Biochemist: The target is 7,8-dihydroneopterin aldolase from the Terrabacteria group: MADRIELKGLKAHGYHGCLDFERRDGQDFICDVTLWLDFSGAAASDELDDTVNYADIAATAHGILTGTPRNLIETVATEIAEAVLADDDARAERGLSPLLHAVEVTIHKPHAPIPLDFDDAAVTARRSRKKRLA

The starting nanobody, numbered sequentially along its chain, is: QVQLQESGGGLVQAGGSLRLSCAVSGSISNIIRMDWYRQAPGKQRELVASLLGGVLTNYADSVKGRFTITRDNAKNTVYLQMNSLKPEDTAVYYCHAFLILADGVYKAGHYWGQGTQVTVSS

Structural biologist: All structures and binding effects here are computed and would need confirming by experiment.

Biochemist: Binder S29 hydrogen-bonds to target T68 and R70, while its CDR1 neighbour N30 only grazes the surface. How does S29Y/N30L affect recognition?

Structural biologist: Predicted recognition suffers. No reliable pose emerges, but two bulky replacements may suit this polar loop poorly.

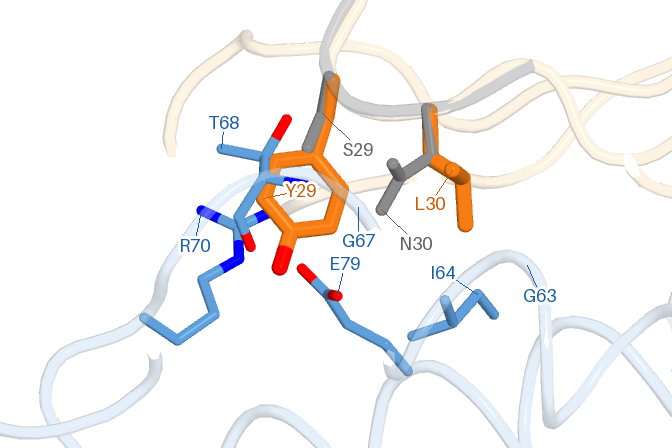
S29Y/N30L laid onto the earlier pose near target T68 and R70, with old side chains gray, new ones orange and target residues blue. Only one of the repeated predictions is pictured each time, with dashes for its possible hydrogen bonds; some don't hold up in repeat predictions, and the text doesn't count them.

Biochemist: G53, in CDR2, brushes target A59. With G53D, how would the binder fare against the template, our best design so far?

Structural biologist: Likely worse, with no dependable pose. The position may lack room for a side chain or need glycine's flexibility.

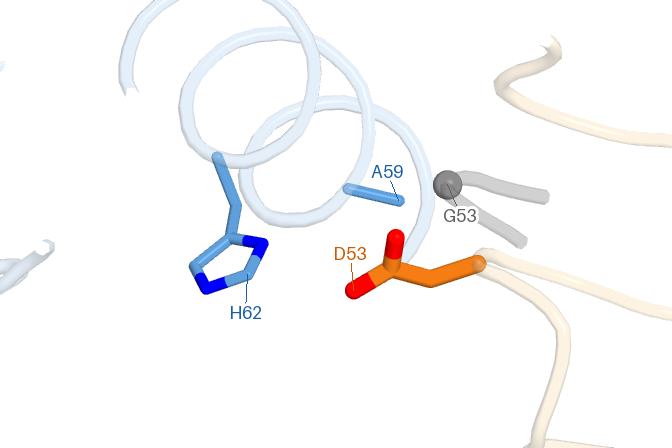
G53D beside target A59 and H62.

Biochemist: In CDR3, G104 makes no lasting contact, and Y106 lies against target T75, T78, E79 and E82. How does G104D/Y106F affect the bound state?

Structural biologist: The modelled complex is greatly stabilised, making this the template. D104 stays free, and F106 keeps T78 and E82. CDR1 gains hydrogen bonds to target T68 and R70, although binder R33 loses its salt bridge to D87. The binder may settle differently, but neither substitution can take sole credit.

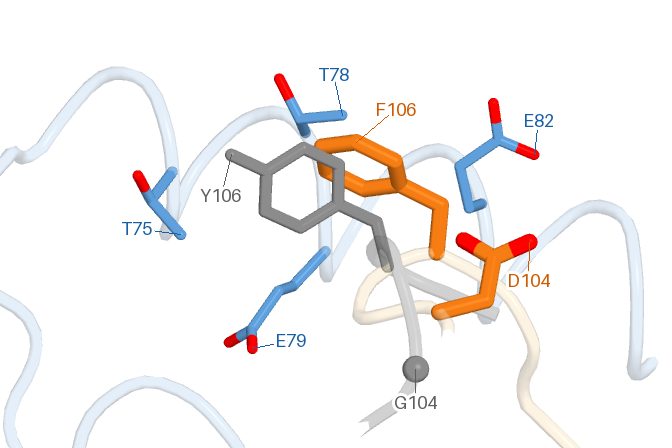
G104D/Y106F with target T75, T78, E79 and E82.

Biochemist: In CDR2, L52 rests on target A59, H62 and G63, while G53 now skims G63 and T66. Evaluate the effect of L52I/G53A on affinity.

Structural biologist: Predicted affinity decreases sharply. Without a trustworthy pose, crowding against the helix is only a guess.

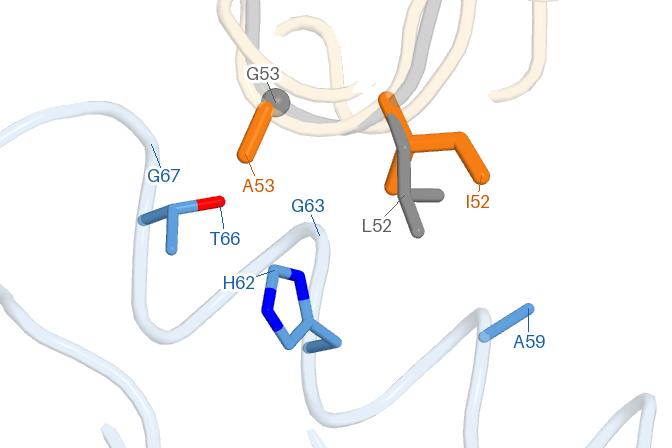
L52I/G53A laid onto the earlier pose near target A59, H62, G63 and T66.

Biochemist: Binder S29 hydrogen-bonds to target T68 and R70, and I100 in CDR3 touches E79. What does S29R/I100L do to recognition?

Structural biologist: It is predicted to suffer badly. L100 shifts to target I64. R29 forms a salt bridge with E79 but approaches the positive R70, and binder N30 loses its hold on T68. Those costs may outweigh the bridge.

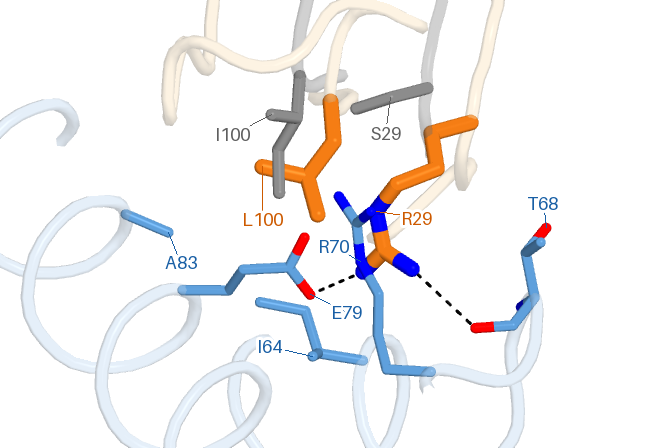
S29R/I100L with target I64, T68, R70 and E79.

Biochemist: Binder G53 skims target G63 and T66, and F106 meets T78 and E82. How would G53T/F106Y compare with the template?

Structural biologist: Likely far worse. T53 reaches target A59 and H62, Y106 keeps only T78, and CDR1 loses hydrogen bonds to R70 and E79. Either substitution could be nudging the binder out of position.

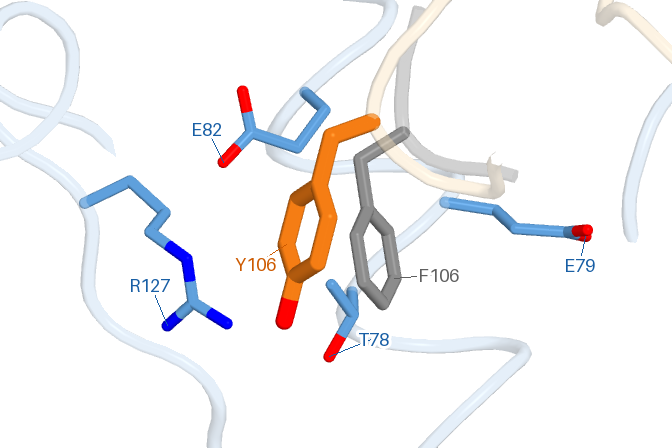
F106Y with target T78, E79, E82 and R127.

Biochemist: F98, in CDR3, sits on target A83 and D87. How would you characterise the bound state with F98M?

Structural biologist: Strongly destabilised, by prediction. M98 adds target A86 and binder R33 regains its salt bridge, but CDR1 again loses bonds to R70 and E79. A rigid ring may seat the binder better than a flexible chain.

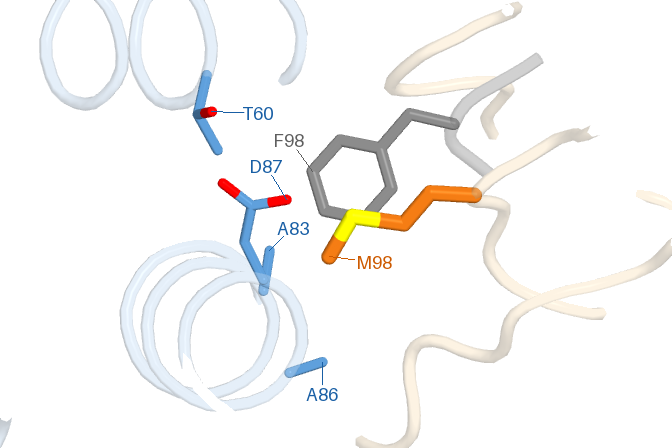
F98M beside target A83, A86 and D87.

Biochemist: I32, in CDR1, contacts target T60, G63 and I64, while binder F106 covers T78 and E82. What happens to affinity with I32V/F106D?

Structural biologist: Computed affinity falls steeply. The shorter V32 loses G63, and D106 gives up the ring's packing while sitting near target E79. Repulsion between the acids plausibly contributes.

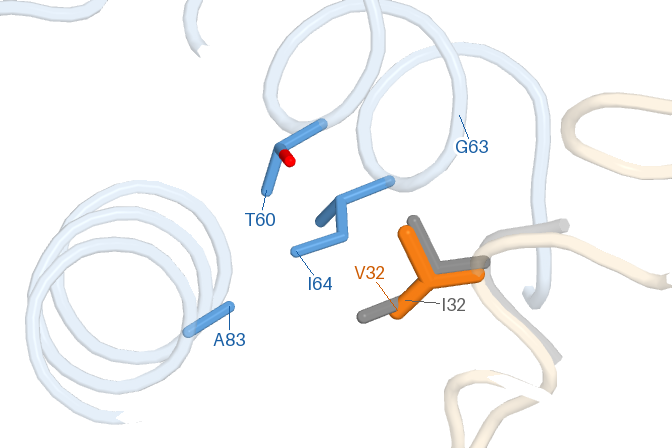
I32V with target T60, G63 and I64.

Biochemist: V55, in CDR2, hardly reaches target T66. Could you help me understand how V55N affects recognition?

Structural biologist: Predicted recognition improves, and this becomes the template. N55 has no stable contact; binder I100 picks up target I64 while I32 loses G63. These contacts don't explain the gain, though a polar residue may suit an exposed position.

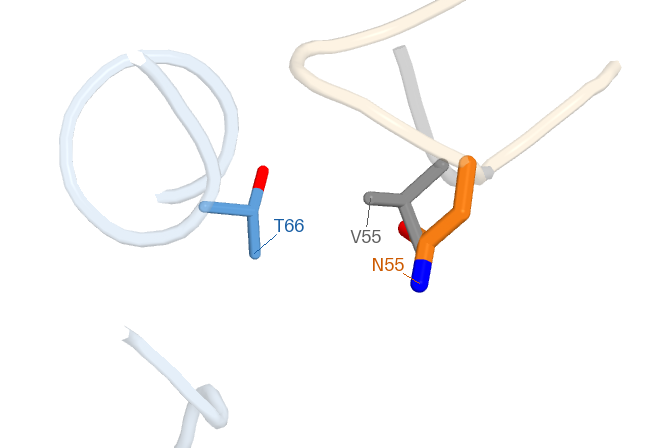
V55N near target T66.

Biochemist: Binder S29 bonds to target T68 and R70, and L52 spans A59, H62 and G63. Were the binder to carry S29R/L52F, how would it fare?

Structural biologist: Likely far worse than the template. R29 again pairs with E79 while nearing R70, and now loses the T68 bond. F52 keeps only A59. Both charge repulsion and poorer packing may count.

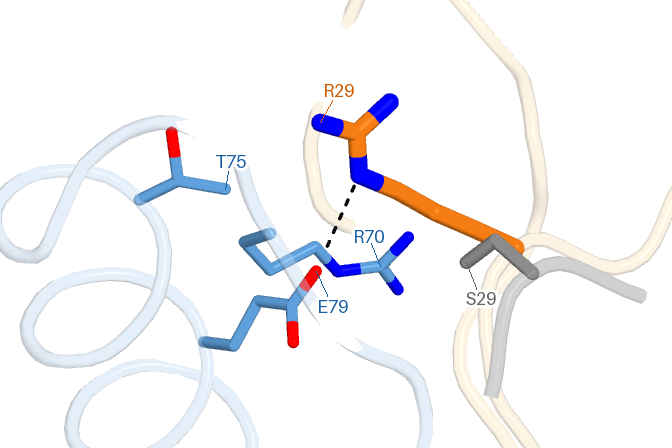
S29R with target R70, T75 and E79.

Biochemist: Binder L52 has those same partners, and F106 now touches target T75, T78, E79 and E82. What is the impact of L52I/F106I on the bound state?

Structural biologist: It is predicted to be stabilised, and both substitutions join the template. I52 touches just A59, and I106 keeps T78, E79 and E82, so added contact isn't the explanation. Evidently position 106 needs no ring. This also points to G53A as the likelier problem in L52I/G53A, though the backgrounds differ.

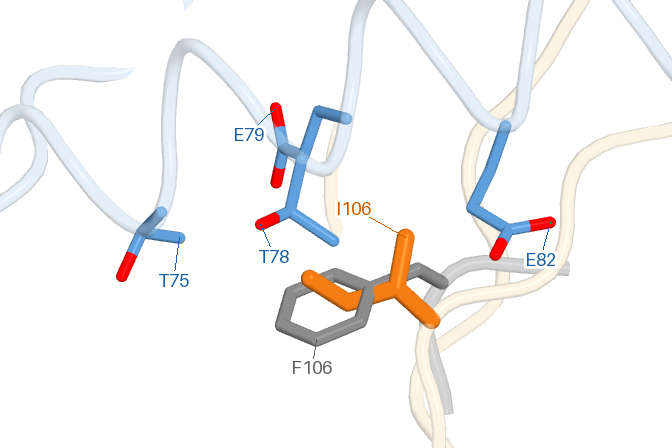
F106I with target T75, T78, E79 and E82.

Biochemist: Binder I100 leans on target E79. Evaluate affinity with I100R.

Structural biologist: Expected affinity drops greatly, and no convincing pose appears. Despite the nearby acid, arginine may be too long, or too close to target R70.

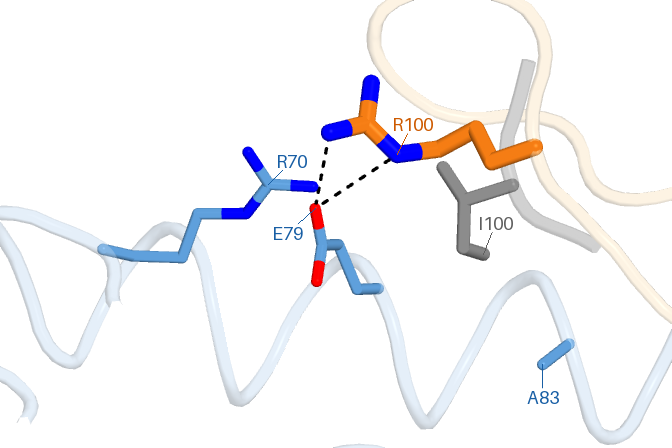
I100R near target R70, E79 and A83.

Biochemist: Binder F98 still rests on target A83 and D87. I wonder how F98L affects recognition.

Structural biologist: Modelled recognition suffers. L98 retains only A83, while CDR1 loses packing against target T60 and T68. Leucine probably fills the ring's space incompletely.

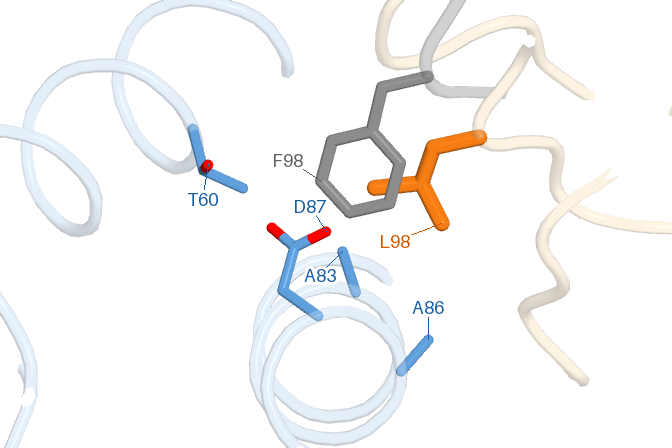
F98L with target T60, A83, A86 and D87.

Biochemist: Starting from those same F98 contacts, how would F98M fare on the current template?

Structural biologist: Likely far worse. M98 keeps both partners, and binder H110 and W112 even gain contacts. That leaves the drop unexplained, but every replacement tried suggests that phenylalanine's shape matters.

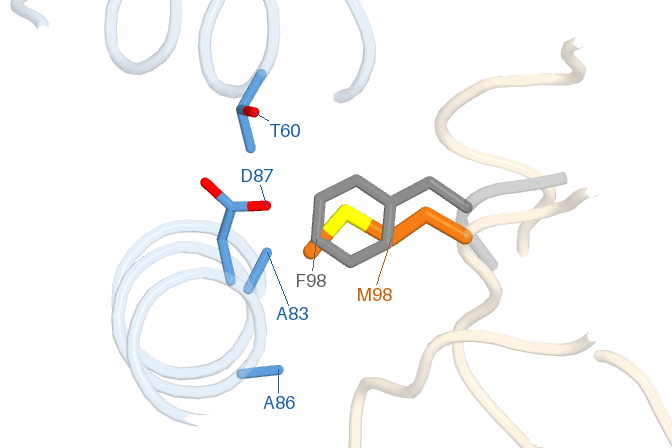
F98M with target T60, A83, A86 and D87.

Biochemist: Binder I100 touches target E79, and I106 lies across T78, E79 and E82. How would you describe the bound state with I100R/I106T?

Structural biologist: Heavily destabilised in the prediction. R100 makes a salt bridge with E79 but sits near R70, and T106 keeps only E82. Binder S29, N30 and G54 all lose hydrogen bonding. Arginine may be displacing N30 from target E79.

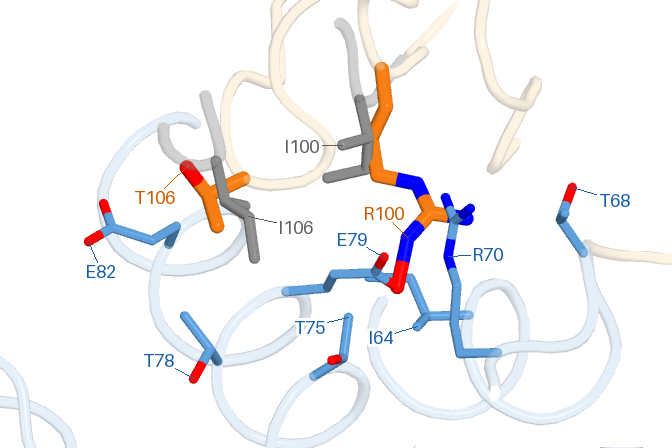
I100R/I106T with target R70, T78, E79 and E82.

Biochemist: Binder I32 nestles against target T60 and I64, and L56 in CDR2 meets H62. How does I32F/L56F change affinity?

Structural biologist: Predicted affinity decreases greatly, with no reliable pose. One or both rings may be too bulky for this helix face.

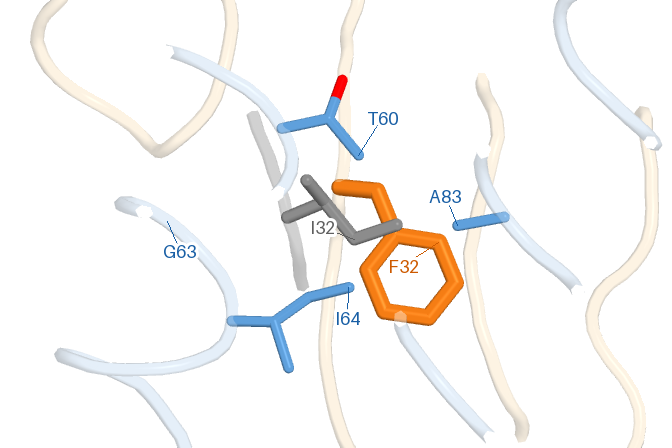
I32F with target T60, G63, I64 and A83.

Biochemist: Which design comes out best, and what does this target want?

Structural biologist: The design carrying L52I/V55N/G104D/Y106I is predicted to be far better than the start, with a confidently modelled interface: QVQLQESGGGLVQAGGSLRLSCAVSGSISNIIRMDWYRQAPGKQRELVASLIGGNLTNYADSVKGRFTITRDNAKNTVYLQMNSLKPEDTAVYYCHAFLILADDVIKAGHYWGQGTQVTVSS

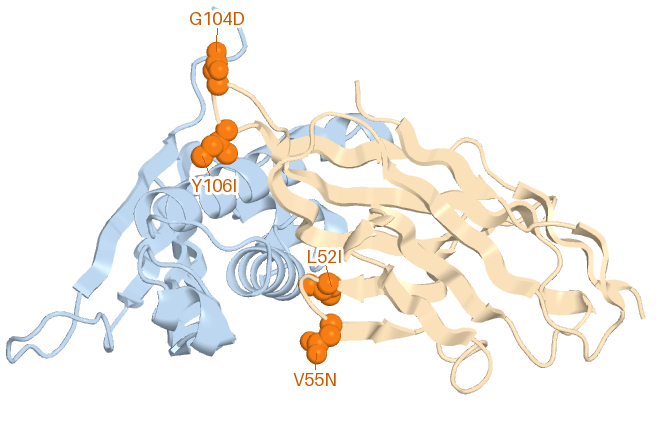
The final complex, with the target pale blue, the binder pale orange and side chains that differ from the start as orange spheres.

The predictions favor small polar residues at binder positions 29 and 30, hydrogen-bonding to target T68, R70 and E79. Along the target helix from A59 to T66, they favor aliphatic side chains at binder 32, 52 and 56, glycine at 53, a backbone hydrogen bond from G54 and asparagine at 55. In CDR3, they favor F98 against target A83 and D87, supported by A108 and H110, with uncharged, hydrophobic residues at 100 and 106 against the T78 to E82 stretch.

They disfavor replacing F98 or G53, arginine at 29 or 100 near target R70, an acid at 106 and added rings at 32 and 56, although several of these lessons rest on paired substitutions. An extra salt bridge is no guarantee of improvement, and designs that lose CDR1 hydrogen bonds are consistently predicted to fare worse.